# Side-chain replacements in a nanobody directed at a DUF4258 protein

The target was a DUF4258 domain-containing protein from the Microgenomates group.

Target sequence: MDKNYGGIIWTNHAISRMRDRGIKQSDAWAVWKNPDKSEYSKSKGGWVYERTFGRVTIGVVAKKSENNEWLILSVWSRLR

Starting nanobody, numbered sequentially along the chain: EVQLVESGGGLVQAGGSLRLSCVASGIILDDKFLAWYRQPPGNERDWVATIIDDYTFYADSVKGRFTVSRDNAKNTLYLQMNSLEPEDTATYYCWDYDDDIWGQGTLVTVSS

The two are predicted to dock like this:
Amino acid sequence: MDKNYGGIIWTNHAISRMRDRGIKQSDAWAVWKNPDKSEYSKSKGGWVYERTFGRVTIGVVAKKSENNEWLILSVWSRLR
Amino acid sequence: EVQLVESGGGLVQAGGSLRLSCVASGIILDDKFLAWYRQPPGNERDWVATIIDDYTFYADSVKGRFTVSRDNAKNTLYLQMNSLEPEDTATYYCWDYDDDIWGQGTLVTVSS
Repeated sequence: MDKNYGGIIWTNHAISRMRDRGIKQSDAWAVWKNPDKSEYSKSKGGWVYERTFGRVTIGVVAKKSENNEWLILSVWSRLR
Repeated sequence: EVQLVESGGGLVQAGGSLRLSCVASGIILDDKFLAWYRQPPGNERDWVATIIDDYTFYADSVKGRFTVSRDNAKNTLYLQMNSLEPEDTATYYCWDYDDDIWGQGTLVTVSS
């Protein structure tokens, strides 16, 4: 997996979660780029974006850094 | 048994400093999504700081005063709190987002 995939930054944590959960990086990027749902979460320290792909909802936590670069902090999935 | 145990809280005068520790047992904190939260008396838990990899993020109310860090060799998360104000009075909790585990909390009281 590429730490700079799609022109944004991915934490080692996010990459590890995608690998462990079998989440395609291209799908996680699509969630950030064009989410179905967005919400700022104090508890997660950033924007929570979600998108449903068939029976699977994929989510990301994203924050814009001080350098105006997007950073993907975490990635998860669940069945809908 | 998996536990997070906070320590280092106490009574401190405004302008003072404290360092909180959160020691993990039964899990390894390396590469975890970790955070500090605080609950002021009579209020909800509020996010304070997050550490993921080497990235750190802070609530606006604590930026420049608080520093979150991690020592993987000691399996410990830290919060260095400087220039403390009375509104920093709260019970401070550490949180492992990945495993959804909270510590028991450590009380910080800042007197004027």

All structures and outcomes below were computed predictions, not laboratory measurements.

1. The first round applied Y55R+D98G to the starting design, the initial baseline. In the binder's CDR2, Y55 had packed against target T11 and L71, while D98 in CDR3 had hydrogen-bonded to target H13 and formed a salt bridge with R17. Predicted affinity turned out far lower, and no reliable pose emerged. Losing an aromatic contact or a charge pair could each have been responsible.

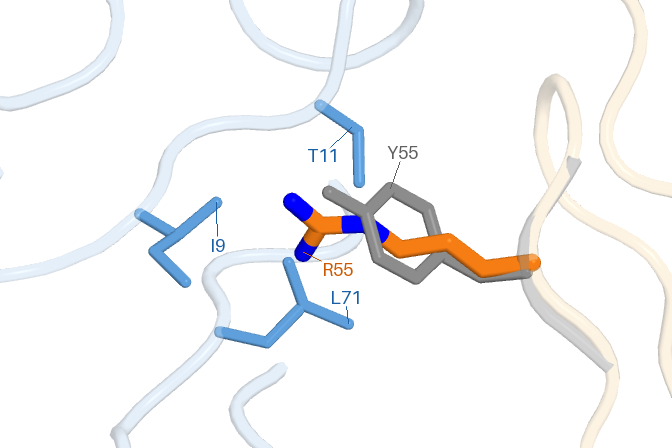
Y55R overlaid on the earlier pose near target I9, T11 and L71, with the old side chain gray, the new one orange and target residues blue. Only one of the repeated predictions is pictured each time, with dashes for its possible hydrogen bonds; the text goes by what most predictions agree on, which may be fewer bonds.

2. D53E lengthened a CDR2 side chain that had rested against target T11 and N12 and hydrogen-bonded to the backbone of N12 and H13. Assessed against the target, the variant showed a loss in predicted affinity. It could not be placed with confidence. Since the charge was conserved, the extra methylene probably put the carboxylate out of register with the backbone.

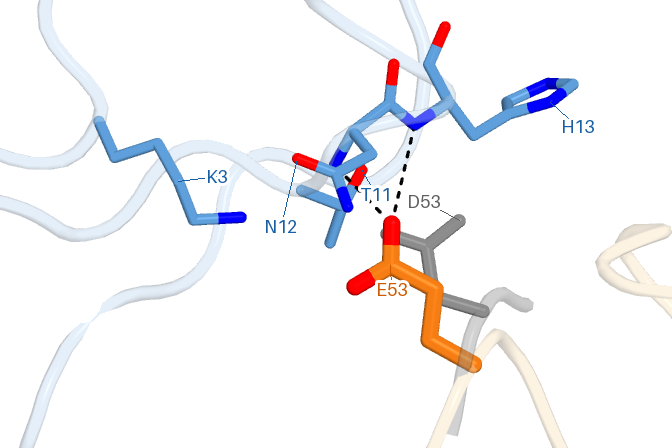
D53E beside target T11, N12 and H13.

3. T50H+F57W altered two CDR2 positions. T50 had made no consistent contact, and F57 had lain against target K63 and L73. The prediction placed the pair above the baseline, and it was carried forward. In a shifted pose, H50 hydrogen-bonded to target K63 and the S43 backbone and packed against K44. W57 lay along target K63, K64, S65 and L71 and bonded to the K64 backbone. Both new rings offered hydrogen bonding as well as surface, which may have outweighed losses elsewhere, including binder W47's contact with K42.

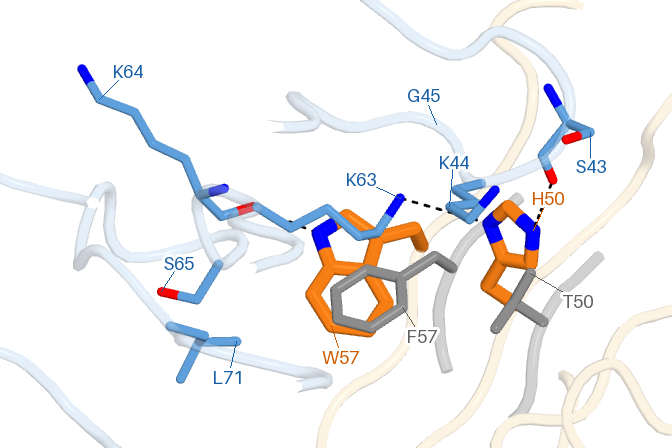
T50H+F57W among target S43, K44, K63, K64, S65 and L71.

4. In T56S+D98F, the CDR2 threonine had only grazed target E66, whereas D98 had packed against and hydrogen-bonded to target H13. The combination was a large loss for predicted binding, with no dependable pose. Phenylalanine could not reproduce the hydrogen bond, making it the likelier cause, although the two replacements were not separated.

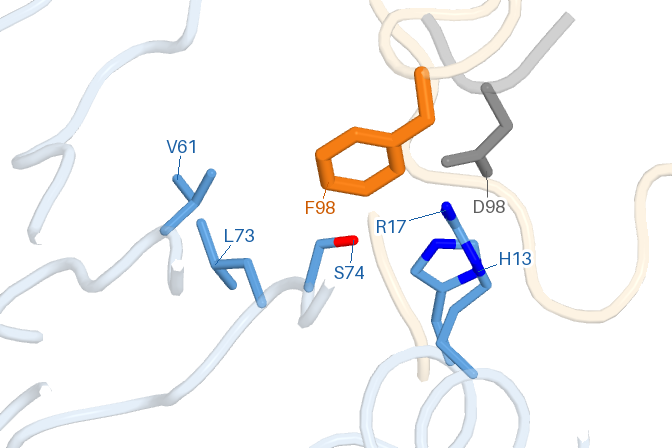
D98F near target H13, R17 and S74.

5. D98T changed the same partner of target H13 on its own. The model indicated a greatly weakened interface and settled on no convincing arrangement. Threonine was small and polar, so those properties were evidently insufficient. The position appeared to need the carboxylate, which could accept a hydrogen bond from H13 and complement the nearby target R17.

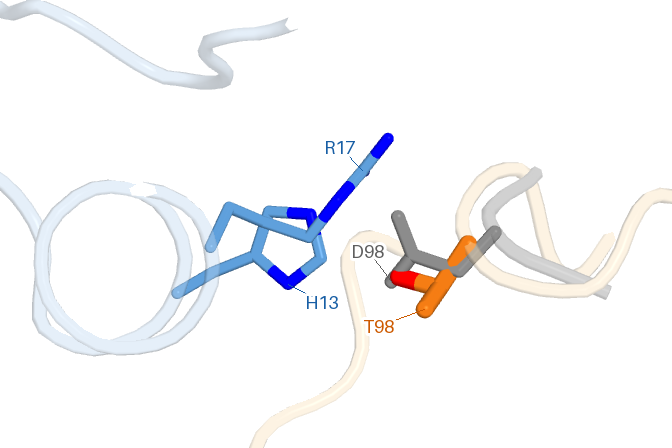
D98T beside target H13 and R17.

6. F33S+Y97E replaced two aromatic residues. F33 in CDR1 had packed against target K44 and L73, and Y97 in CDR3 had both packed against and hydrogen-bonded to K44. With these applied, predicted binding went up sharply, and the variant became the baseline. The pose shifted: S33 sat against target H13, and E97 formed a salt bridge with K44. Binder W47 met target K42 and S43, and D53 recovered a bond to the H13 backbone, although H50 lost its K44 and K63 contacts. Reduced bulk and better charge pairing plausibly allowed a closer fit, but their shares were unresolved.

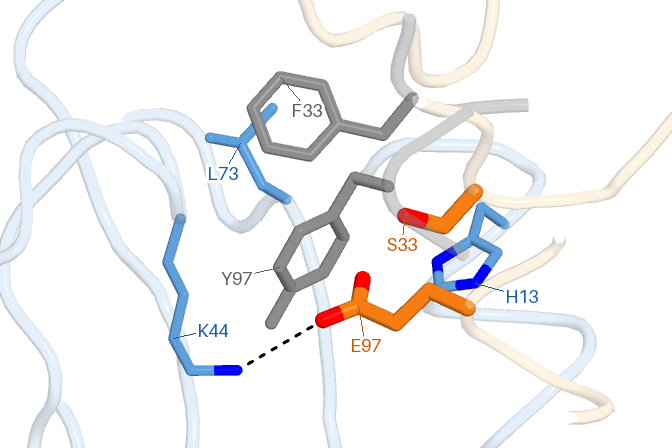
F33S+Y97E with target H13, K44 and L73.

7. The next round introduced S33Q+W57S. S33 had touched target H13. W57, in the baseline's new pose, had hydrogen-bonded to the backbone of target K42 and S43 and packed against S43, K44, G45 and L73. Computed affinity proved much lower, and the binder had no trustworthy placement. Serine could hardly have covered the indole's surface, and glutamine may have added crowding.

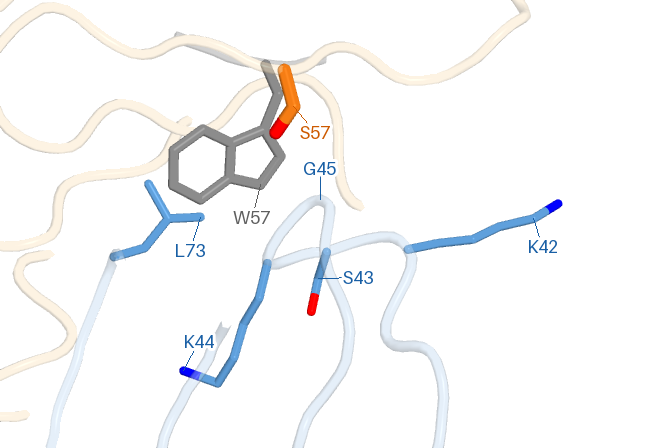
W57S facing target K42, S43, K44, G45 and L73.

8. Y55S+D98N removed a ring that had covered target T11, L71 and L73, and neutralized the aspartate that had engaged target H13 and R17. The variant showed a steep loss in modelled affinity, without a credible pose. Asparagine preserved the shape of aspartate but could not form the salt bridge. The simultaneous loss of hydrophobic packing prevented attribution to charge alone.

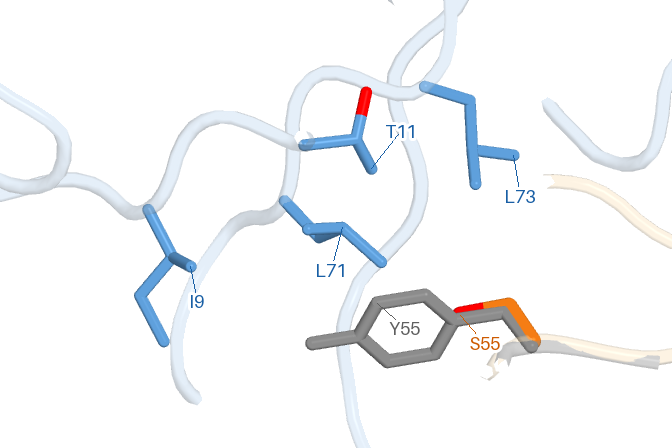
Y55S overlaid on the earlier pose near target T11, L71 and L73.

9. S33L+W57F placed hydrophobic side chains where serine had met target H13 and tryptophan had spanned target K42 to G45 and L73. Predicted binding fell far below the baseline, and the pose was indeterminate. Phenylalanine lacked the indole's hydrogen-bond donor, while leucine may have been too bulky beside H13.

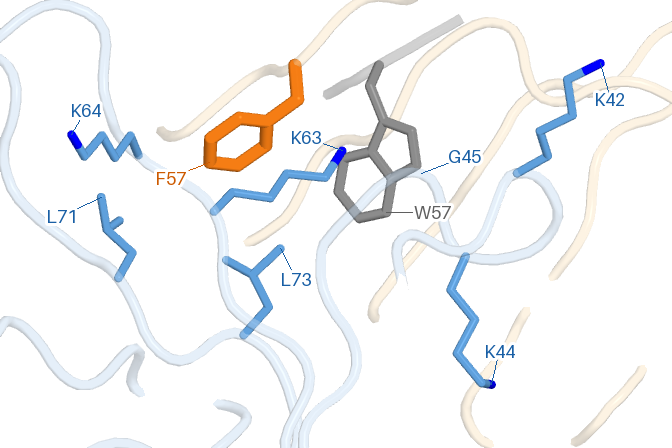
W57F near target K42, K44, G45, K63 and L73.

10. I52V+W57F paired the same replacement of the binder's tryptophan with a shortening of I52, a CDR2 residue that had packed against target T11, H13 and L73. This was a major loss for predicted binding. In a shifted pose, V52 kept T11 and H13 but no longer reached L73. F57 touched target K63 and L73 and made neither of the tryptophan's backbone bonds. Both smaller side chains seemed to leave the surface less well filled.

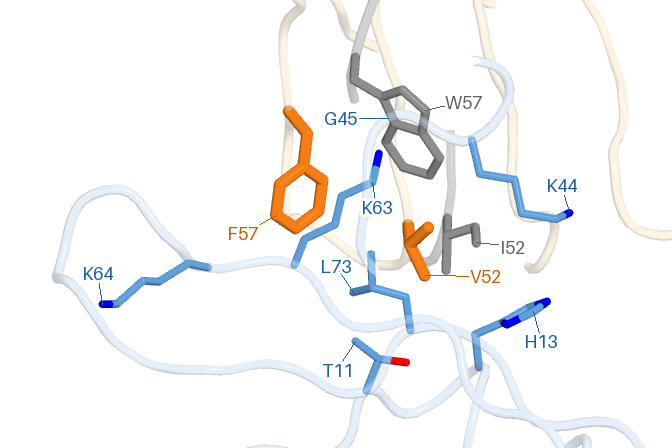
I52V+W57F with target T11, H13, K63 and L73.

11. I52R+D53T changed adjacent binder residues, the isoleucine that had bridged target T11, H13 and L73 and the aspartate bonded to the N12 and H13 backbone. According to the model, the interface was severely weakened, and no pose could be assigned with confidence. A long cation probably suited the compact, partly nonpolar site poorly, and threonine was unlikely to match the carboxylate's bonds.

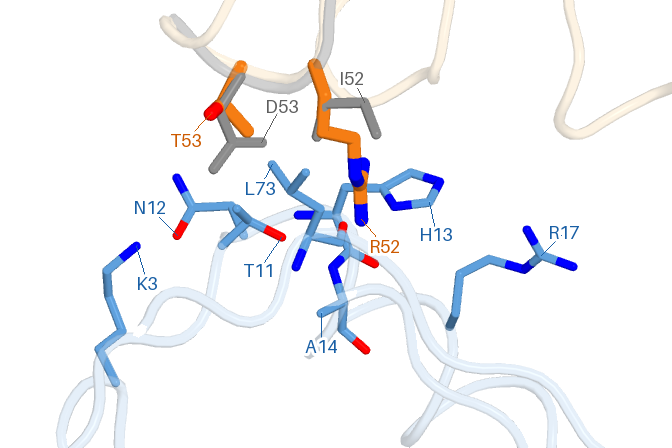
I52R+D53T overlaid on the earlier pose near target T11, N12, H13 and L73.

12. D31N exchanged acid for amide at a CDR1 position that had only brushed target H13. With this replacement, predicted binding went up, and it was retained in the baseline. N31 hydrogen-bonded to target S16 and the H13 backbone. Unlike aspartate, an amide could donate hydrogen bonds as well as accept them, which probably suited this exposed stretch of helix.

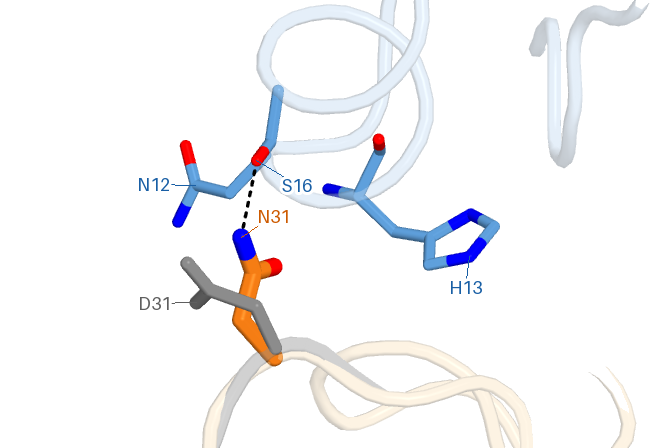
D31N beside target N12, H13 and S16.

13. N31W substituted a large ring for the amide bonded to target H13 and S16. Predicted affinity came out lower. W31 packed against target N12 but formed neither hydrogen bond, suggesting that well-placed polar groups mattered more here than added surface.

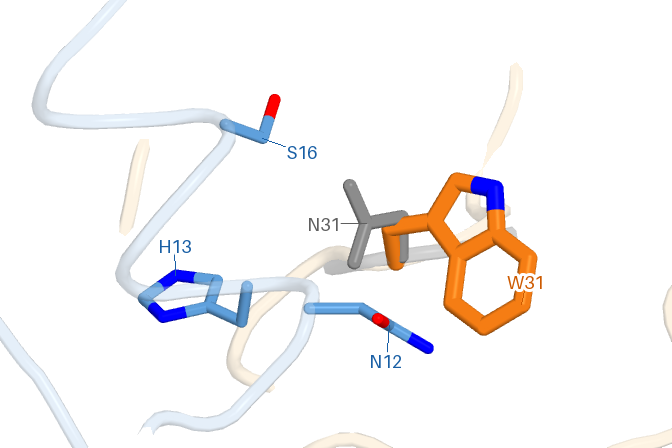
N31W beside target N12, H13 and S16.

14. D53L+D98Y replaced two binder aspartates, the first bonded to the backbone of target N12 and H13, the second bonded to H13 and resting against R17. The variant suffered a large loss in computed affinity and yielded no reliable complex. Leucine had no side-chain acceptor and tyrosine was bulky and neutral, so either could have disrupted the polar contacts around H13.

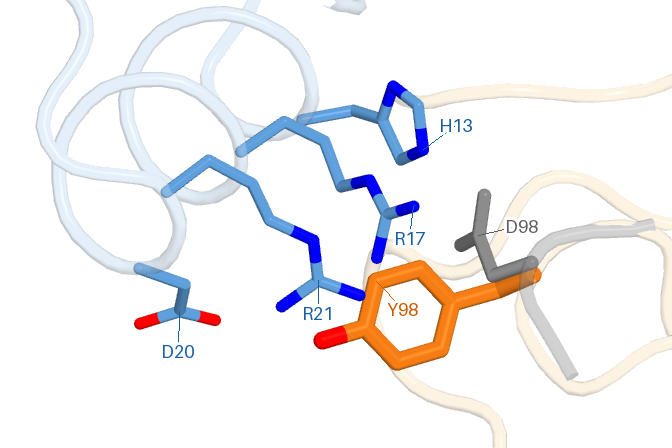
D98Y overlaid on the earlier pose near target H13, R17, D20 and R21.

15. N31D+Y55R reverted the asparagine bonded to target H13 and S16 and replaced the tyrosine lying on target T11, L71 and L73. The prediction put it well below the baseline, with the binding mode uncertain. Earlier baselines had held a pose with D31, which pointed to the charged arginine on a leucine-rich patch as the greater problem.

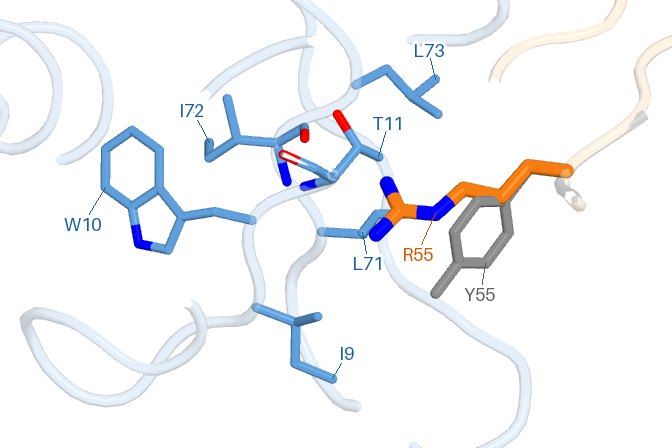
Y55R overlaid on the earlier pose near target I9, T11, L71 and L73.

16. K32Y+Y55S combined a change in CDR1, where K32 had scarcely reached target H13, with truncation of the same tyrosine over target T11, L71 and L73. The pair was a loss for predicted binding. Y32 remained marginal, S55 only skimmed the two leucines, and binder N31 lost its bond to the H13 backbone while its own backbone bonded to R17. Reduced packing at position 55 was the most direct explanation.

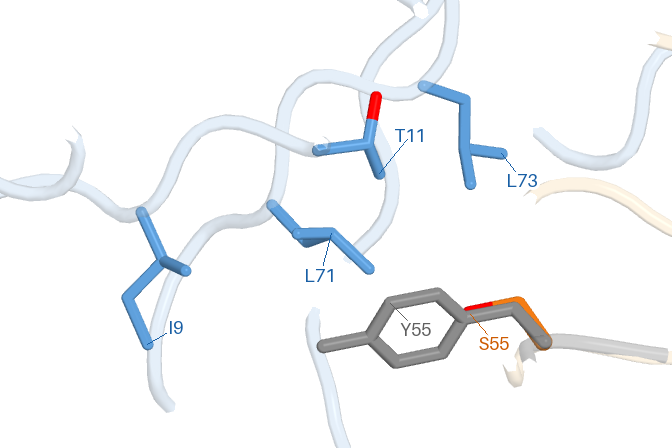
Y55S over target T11, L71 and L73.

17. W57F was made alone, replacing the indole that had bonded to the target's K42 and S43 backbone and covered S43 to G45 and L73. The modelled interface was greatly weakened. F57 packed only against target K63 and L73. Binder H50 also lost its bond to S43, Y55 its contact with L73, and N31 its bond to the H13 backbone. Tryptophan therefore seemed to support other contacts besides making its own.

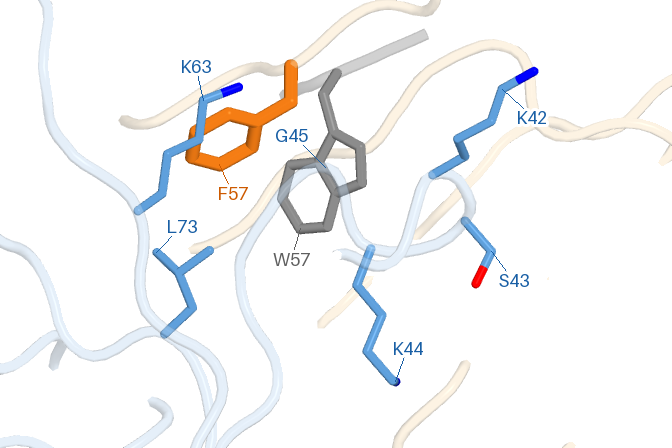
W57F among target K42, S43, K44, G45, K63 and L73.

18. I52T+D53S put small hydroxyl-bearing residues in place of the isoleucine against target T11, H13 and L73 and the aspartate bonded to the N12 and H13 backbone. Once they were applied, predicted binding dropped markedly. The pose shifted, leaving T52 against H13 alone and S53 at the fringe of N12 and H13. Binder N31 lost its bonds to H13 and S16, and S33 left H13. The pair probably provided too little packing and hydrogen bonding to hold the loops in place.

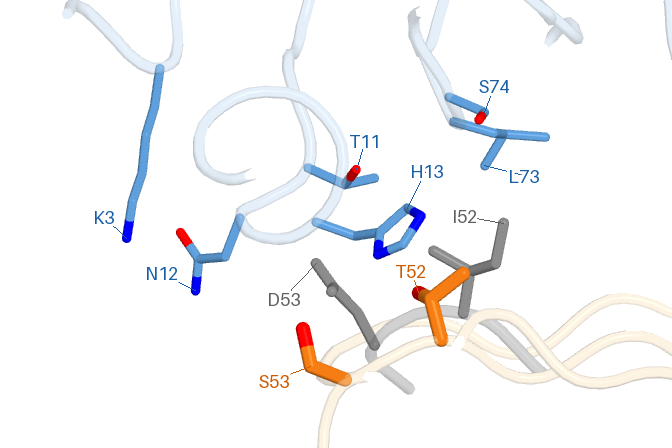
I52T+D53S near target T11, N12, H13 and L73.

The best design was the baseline established in round 12, carrying D31N+F33S+T50H+F57W+Y97E. Its interface was predicted with confidence, and its predicted binding far exceeded that of the starting nanobody.

Final sequence: EVQLVESGGGLVQAGGSLRLSCVASGIILDNKSLAWYRQPPGNERDWVAHIIDDYTWYADSVKGRFTVSRDNAKNTLYLQMNSLEPEDTATYYCWDEDDDIWGQGTLVTVSS

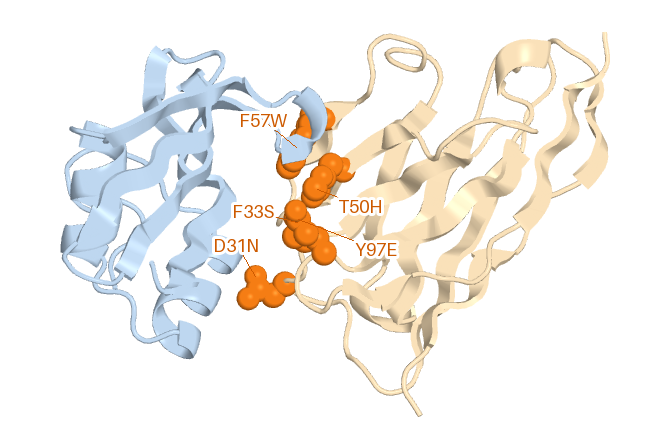
The whole final complex, with the target pale blue, the binder pale orange and side chains differing from the start shown as orange spheres.

The predictions favored a binder that surrounded target H13 with short polar side chains: aspartate at 53 for the N12 and H13 backbone, aspartate at 98 for H13 and R17, and asparagine at 31 for S16 and the H13 backbone. Over target T11, L71 and L73, they favored the hydrophobic surface of binder I52 and Y55. Along target K42 to G45, they favored tryptophan at 57, for which phenylalanine was a poor substitute. That stretch was also held by binder W47 and H50 and by salt bridges from E97 to K44 and framework D60 to K42. The gains involving H50, E97 and the small S33 all arose in pairs, so their individual value remained uncertain.

The clearest changes to avoid were lengthening D53, removing the carboxylate at 98, shrinking W57 and putting a bulky ring at 31. On the weaker evidence of combined replacements, the predictions also disfavored smaller or positively charged residues at 52 and 55, and larger ones at 33.